Nanobody variants against FMN reductase RutF

The target was FMN reductase (NADH) RutF: MDISVNHAPHIIPVIDRQAFRDGMSRVGAAVHIITTAGVAGRAGFTATAVTSVSDDPPTVLVCLNRTGRTASVLTENQVFCVNTLAAAHQPLADVFAGRGGLAGEERFGHGEWDSLATGAPALVGALVAFDCRVVDFRPVATHQILIGQVEAVRLGPSQPALLYAERAYRQL

The starting nanobody, numbered sequentially along its chain, was: QLQLVESGGGLVQAGGSLRLSCTASGSSDLMGWFRQGPGKEREFVAVILVYNGKTYYVDSVKGRFTISRDNAKNTLYLQMNSLKSEDTAVYYCAASYDEFSEAQYWGKGTRVTVSS

Predicted structure:
């Protein structure tokens, strides 16, 4: 007897979204500012959804909400810099999180910025800047996963890192 | 899916006060107010971080406007004092899924008119 089994559609129960957010609040994470520049202009935003993928070749990923102006600018420019923040950068993290209402280019009036290889703004004095070119892009649910190959790295001064955990800034 | 309903707009004389309300159909981590004046783009007014209560304001309203939230009622408020003609706008309630995301949910707005 030969039975061909078709896979039933996977219906994954959706857990409570507040429970998920509460769980994620326990996961301590480094705080970064992700920046871009190019034909669509300059933009940047504060993020924690950043991780290393590989060192061969050097590759990182960033998750961002796929709706909104910042995602459109980054997607058009196809370059981004991951600027990992020191604890002293907490006011800058607030600016790039939209606190005080600054948007787009206005945010760059805070902090000191240059560039490395791609033209994406690199924060002077960040713990590290990973200057990246987008090599892959995948929409998932409400977000996009951007895969960036690292074209340049700049280490800044060693100093306490800025973290986010339990819905508050922390330092290490 | 999160629904936001503003109320409390109206006509008020310059120097007067008005309190806006926004009722949310569910929870969010970041809530705020934006406004759009005649012929202008929508602009930021104020935001509150839901879990720690920290607030941020645009400079033009600091000291005059107060954002607050009633946790039990899932209701956001904007107390507007010392109103000026330039405060005339449609005021929108906004919310974000998390503390770092841009506003994802918007109300339909409530009109505020400040007469001289």

All structures and binding effects described here, however plausible, were computed rather than measured.

The first variant was Q104S, at a binder glutamine that only grazed target N65. It scored about level with the starting design, which remained the incumbent. The serine formed a hydrogen bond to N65, but a polar bond at the edge of an interface may gain little over the bonds to water it replaces.

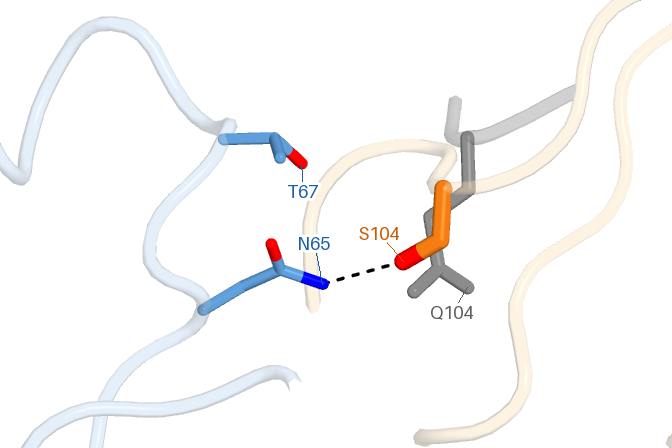
Q104S is shown near target N65 and T67, with the old side chain in gray, the new one in orange and target residues in blue. In every panel, a dashed line is a polar contact in that particular model; the discussion ignores those that don't recur across predictions.

N52T/Y97T changed an asparagine that brushed target R167 and a tyrosine that lay against target R21. Predicted binding was stronger, and the variant became the incumbent. Each threonine kept its predecessor's contact, while binder L49 and F100 settled against target R99 and F100 left target A97. A smaller residue at 97 may have let the loop adjust, though neither edit was tested alone.

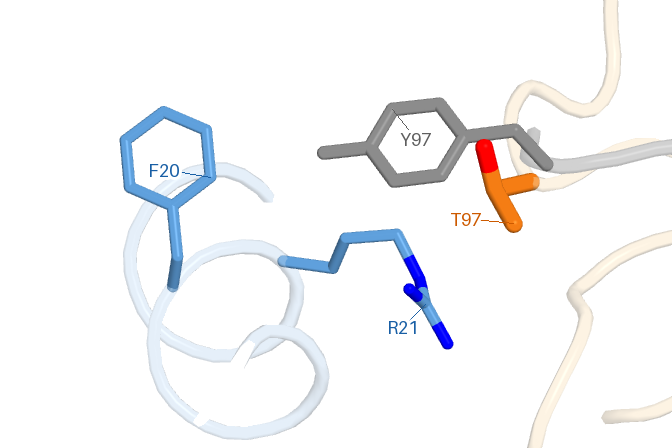
Y97T is shown with target F20 and R21.

D29Y replaced an aspartate that formed a salt bridge with target R21. The edit was computed to be favorable and was carried forward. The tyrosine rested against R21, binder T97 lost its packing there, binder D98 gained hydrogen bonds to target N65 and H143, and binder F100 regained target A97. An aromatic ring suits the flat face of an arginine, and this contact, with the gains elsewhere, apparently outweighed the lost charge pair.

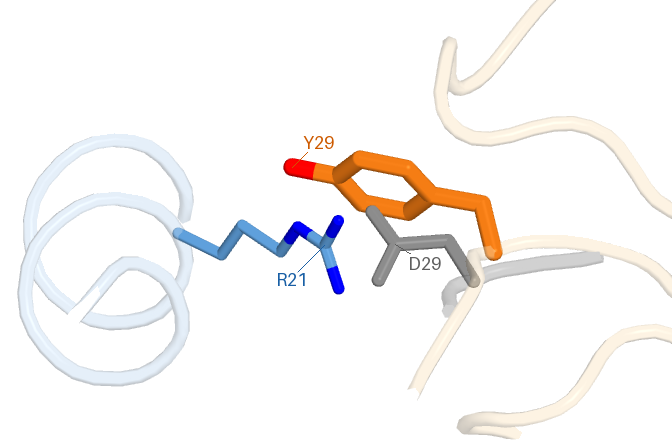
D29Y is shown beside target R21.

Y29V/Y51F altered that tyrosine along with binder Y51, which hydrogen-bonded to target Q18 and lay against Q18 and R167. The variant scored below the incumbent. V29 had no stable contact, and F51 kept only R167. The hydrogen bond from binder E99 to target Y164 was among the other losses. Valine was probably too short to reach R21, and phenylalanine lacked the hydroxyl for Q18, so either edit could have been responsible.

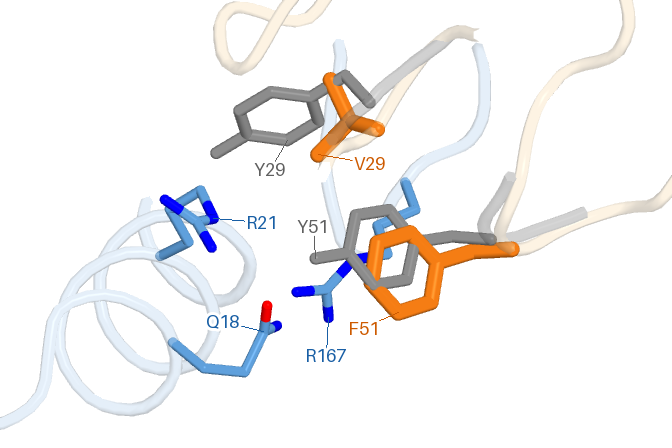
Y51F and Y29V are shown with target Q18, R21 and R167.

In Y29V/L49W/D98Q, the old residues touched target R21 through Y29, target R99 through L49, and target N65 and H143 through D98. Predicted binding was much weaker. V29 again had no steady partner, W49 lay against target Y164 and R167 instead of R99, and Q98 held only H143. Binder E99 also lost its backbone hydrogen bond with target R99. The bulky tryptophan may have disturbed the center of the interface, adding to the other losses.

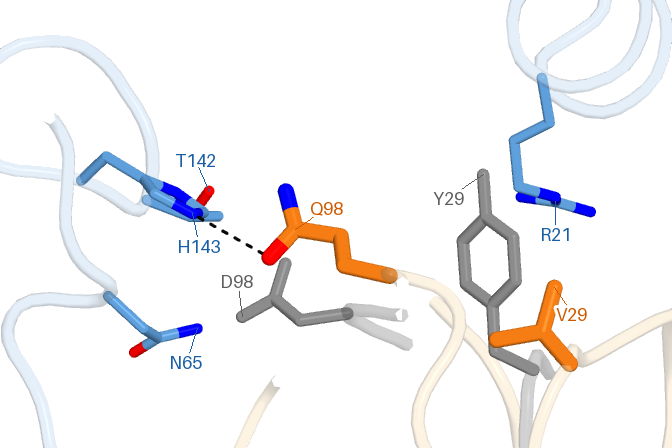
D98Q and Y29V are shown with target R21, N65, T142 and H143.

S28V/Y29D/T97D removed the tyrosine from target R21 and changed two residues with only glancing contacts, S28 at target R21 and T97 at target R17 and R21. The combination was expected to hurt. D29 formed a salt bridge with R21 and D97 formed one with R17, but binder D98 lost its bonds to target N65 and H143. The new charge pairs seemingly did not repay the lost packing and hydrogen bonds.

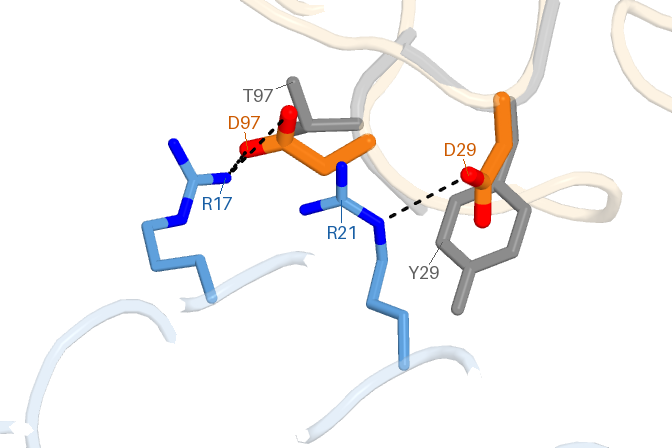
T97D and Y29D are shown with target R17 and R21.

Y51R/F100V replaced the tyrosine at target Q18 and R167 and a phenylalanine nestled among target T46, T48, A97, R99, Y164 and Y169. It scored far below the incumbent. No reliable pose emerged, so the new contacts were unknown. Valine would probably have underfilled the phenylalanine's pocket, and arginine would have brought positive charge close to target R167.

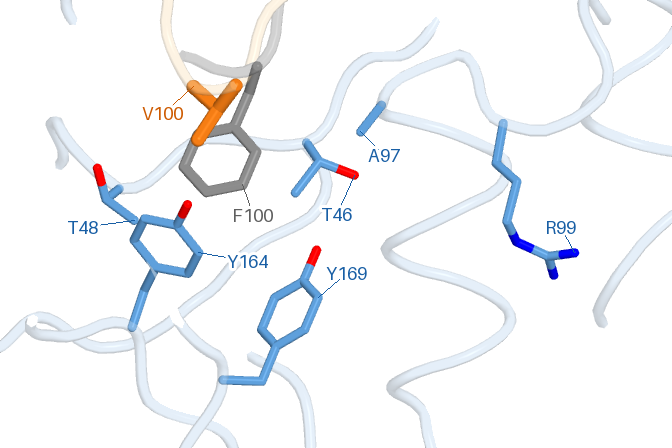
F100V is shown among target T46, T48, A97, R99, Y164 and Y169.

S27W/S28E changed two serines, the first hydrogen-bonded to target R21 and the second scarcely touching it. Predicted binding was essentially unchanged, and the incumbent stayed. W27 kept the backbone bond to R21 and leaned on target R17 and Q18, while E28 remained peripheral. Binder Y29 and T97 gained hydrogen bonds to R21. This edge appeared to accept larger residues, but the contacts did not explain why the additions brought no benefit.

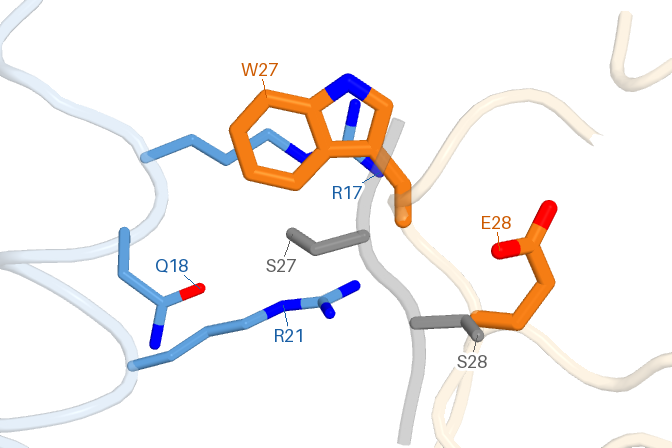
S27W and S28E are shown with target R17, Q18 and R21.

Y51R/Y56L/D98G edited the tyrosine at target Q18 and R167, a second tyrosine that bonded to target D94 and lay on target R99, and the aspartate at target N65 and H143. The set was computed to be strongly unfavorable. The binder could not be placed with confidence, plausibly because several separate attachment points were disturbed at once.

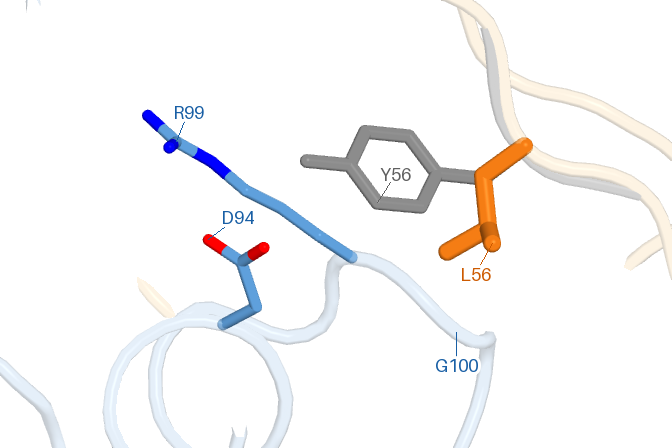
Y56L is shown with target D94, R99 and G100, with the variant laid onto the incumbent's pose.

S28G/Y51R/D98G kept Y56 but made the same edits to Y51 and D98, the partners of target Q18, R167, N65 and H143, and removed the serine side chain that grazed target R21. Predicted binding was again much weaker, with no trustworthy pose. Keeping Y56 was therefore not enough. Y51R was a shared suspect, although the glycines could also have made their loops too flexible.

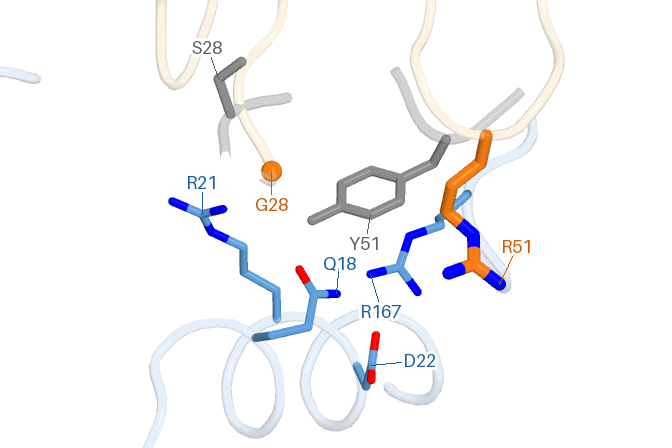
Y51R and S28G are shown with target Q18, R21, D22 and R167, with the variant laid onto the incumbent's pose.

Y29I/Y51L/Y56D exchanged three tyrosines, which had respectively contacted target R21, target Q18 and R167, and target D94 and R99. The variant fell far below the incumbent, and its placement was uncertain. Each ring had lain against an arginine, and the smaller replacements probably could not supply the same broad surfaces.

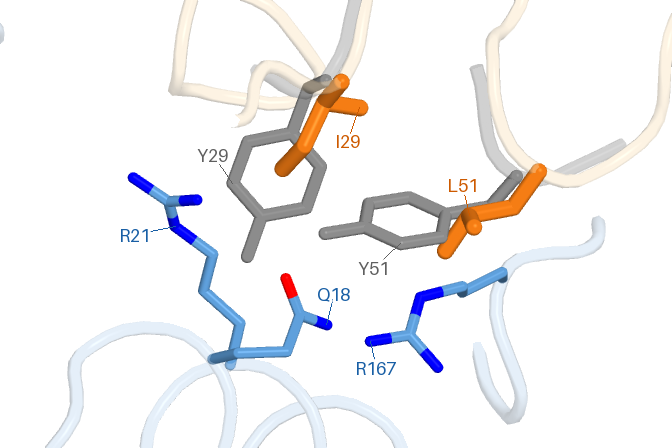
Y51L and Y29I are shown with target Q18, R21 and R167.

K54N/F100Y replaced a lysine salt-bridged to target D94 and added a hydroxyl to the ring in the pocket around target T46, A97 and Y164. The pair was expected to hurt badly. The pose shifted, leaving Y100 against target F45 and N54 hardly touching D94, and binder Y51 lost its bond to target Q18. The pocket may have had no room for a hydroxyl, though the missing salt bridge could also have contributed.

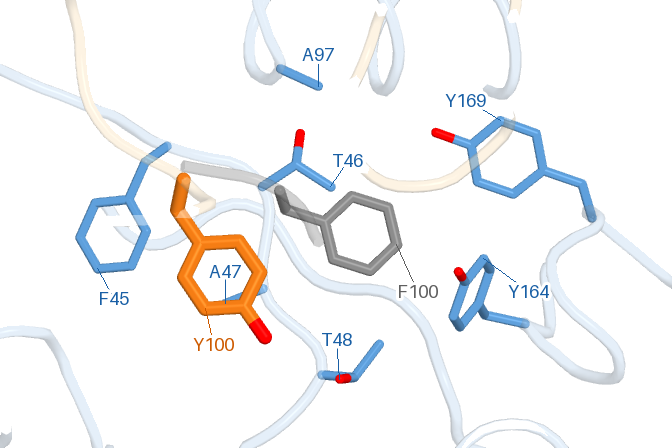
F100Y is shown with target F45, T46, A47, T48, A97, Y164 and Y169.

Y51W/Y56R changed the tyrosine at target Q18 and R167 and the one at target D94 and R99. It was computed to be highly unfavorable. W51 still lay against both partners but made no hydrogen bond to Q18, and R56 touched target G100 in place of D94 and R99. Likely costs were the lost hydrogen bonds and a positive charge introduced near target R99.

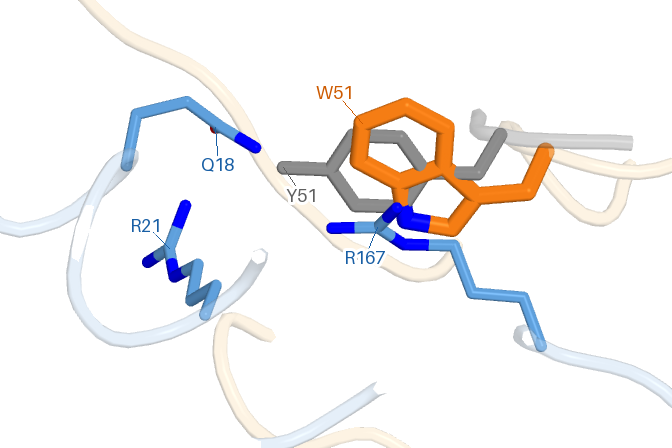
Y51W is shown with target Q18, R21 and R167.

Y29D/S101G/Q104Y put aspartate back in place of the tyrosine on target R21. It also changed S101, which brushed target N65 and A97, and Q104, which brushed target N65 and T67. The variant scored above the incumbent and replaced it. D29 lay against R21 and formed salt bridges with both R21 and target R167, while G101 and Y104 had no steady contacts. Binder T97, E99 and E102 gained packing on target R21, R167 and F45 respectively, although some hydrogen bonds were lost, including binder D98 to target N65. Since tyrosine had earlier beaten aspartate as a single edit, the gain probably depended on the accompanying edits, perhaps through glycine letting the loop reseat.

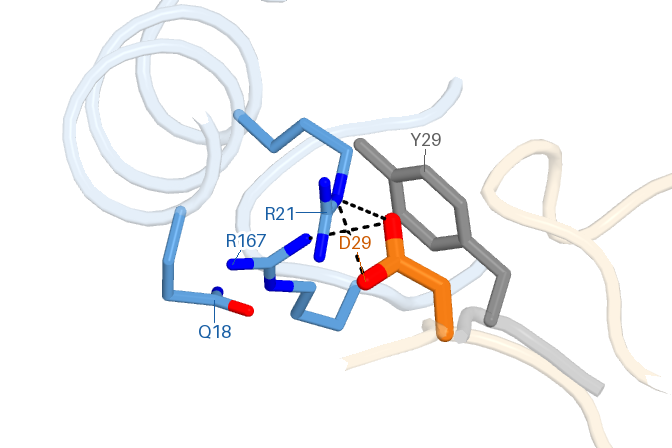
Y29D is shown with target Q18, R21 and R167.

A103Y enlarged an alanine that sat against target N65. Predicted binding was much weaker than for the new incumbent. The tyrosine found no stable partner, and binder D29, E99 and E102 lost their packing on target R21, R167 and F45, although E102 gained bonds to the backbone of target R69 and T70. The ring was probably too large for the space and displaced the loop.

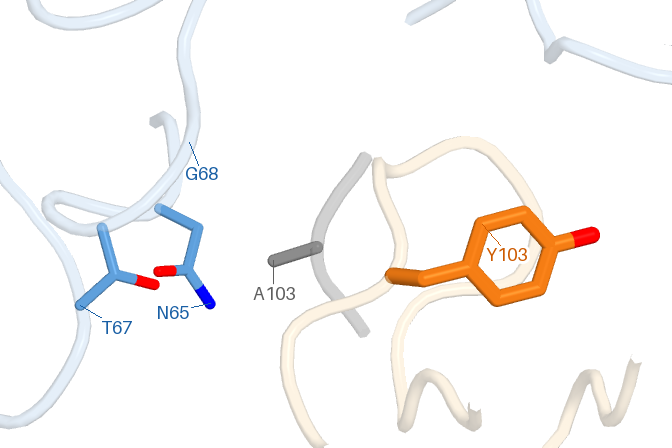
A103Y is shown with target N65, T67 and G68.

D29Q/E102H/A103L changed the aspartate bridging target R21 and R167, the glutamate against target F45 and N65, and the alanine beside N65. It scored far below the incumbent. Q29 still touched R21 but formed neither salt bridge. H102 contacted target F45, A47 and the backbone of T46, and L103 reached target N65 and T67. Removing negative charge from an arginine-rich interface may have cost more than these contacts returned, and bulk at 103 was again a possible factor.

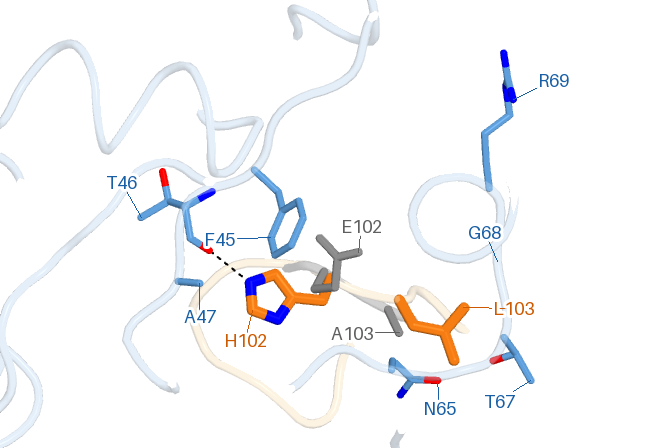
E102H and A103L are shown with target F45, T46, A47, N65 and T67.

Y51H/E99R/Y105L replaced the tyrosine at target Q18 and R167, a glutamate contacting target R99, Y164 and R167, and a tyrosine that grazed target R17. The edits were computed to be unfavorable and were not kept. H51 bonded to R167 instead of Q18, and L105 made no lasting contact. The binder's new arginine stayed against Y164 but hydrogen-bonded to target T48 and the backbone of M24. Losing the bonds to Q18 and Y164, or reversing a charge near target arginines, could explain the result.

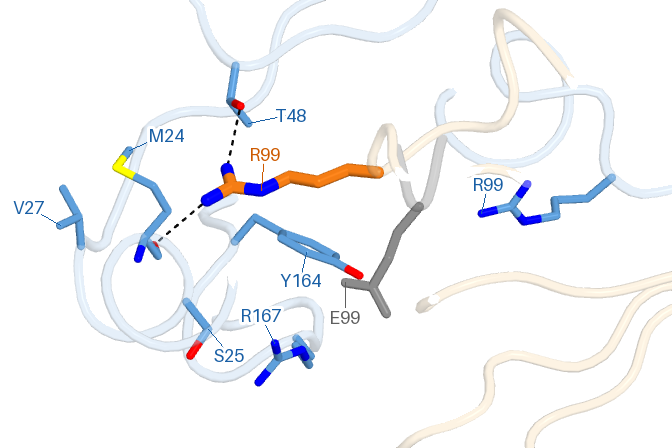
Binder E99R is shown with target M24, T48, R99, Y164 and R167.

The best design was the incumbent established by Y29D/S101G/Q104Y. It differed from the start by N52T/Y97T/S101G/Q104Y, its predicted binding was far stronger, and its interface was modelled with confidence. Its sequence was: QLQLVESGGGLVQAGGSLRLSCTASGSSDLMGWFRQGPGKEREFVAVILVYTGKTYYVDSVKGRFTISRDNAKNTLYLQMNSLKSEDTAVYYCAASTDEFGEAYYWGKGTRVTVSS

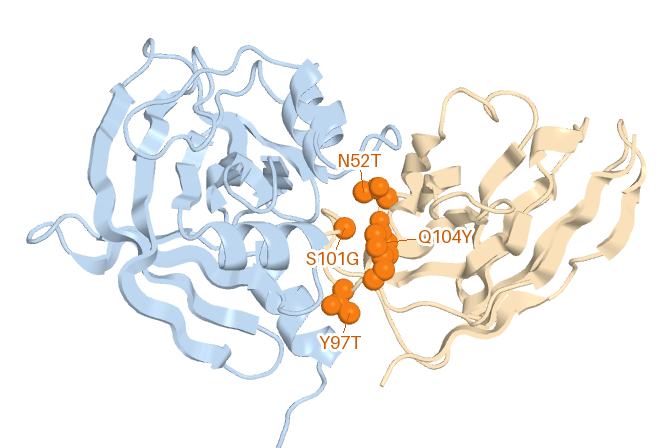
The whole final complex is shown with the target in pale blue, the binder in pale orange and the side chains that differ from the start as orange spheres.

Overall, the predictions favored a binder that met the target's arginines with aromatic and acidic side chains. Binder F100 filled the pocket formed by target T46, T48, A97, Y164 and Y169, and binder Y51 supplied a ring for target R167 and a hydroxyl for Q18. Binder L49 and Y56 covered target R99, E99 bonded to target Y164 and R99, and the unedited F44 lay over target G100 and G101. Every variant that changed binder 49, 51, 56, 99 or 100 scored lower, although none of those edits was tested alone. At binder 29, either tyrosine or aspartate suited target R21, depending on the surrounding edits.

The predictions also favored threonines at binder 52 and 97 together, G101 and Y104 in the company of D29, and a small residue at 103, where tyrosine alone was very costly. They argued against placing arginine at binder 51, 56 or 99, shrinking or hydroxylating F100, and stripping away the tyrosines that lay on target arginines. Extra contacts at the rim, as at binder 27 and 104, were not enough by themselves to strengthen predicted binding.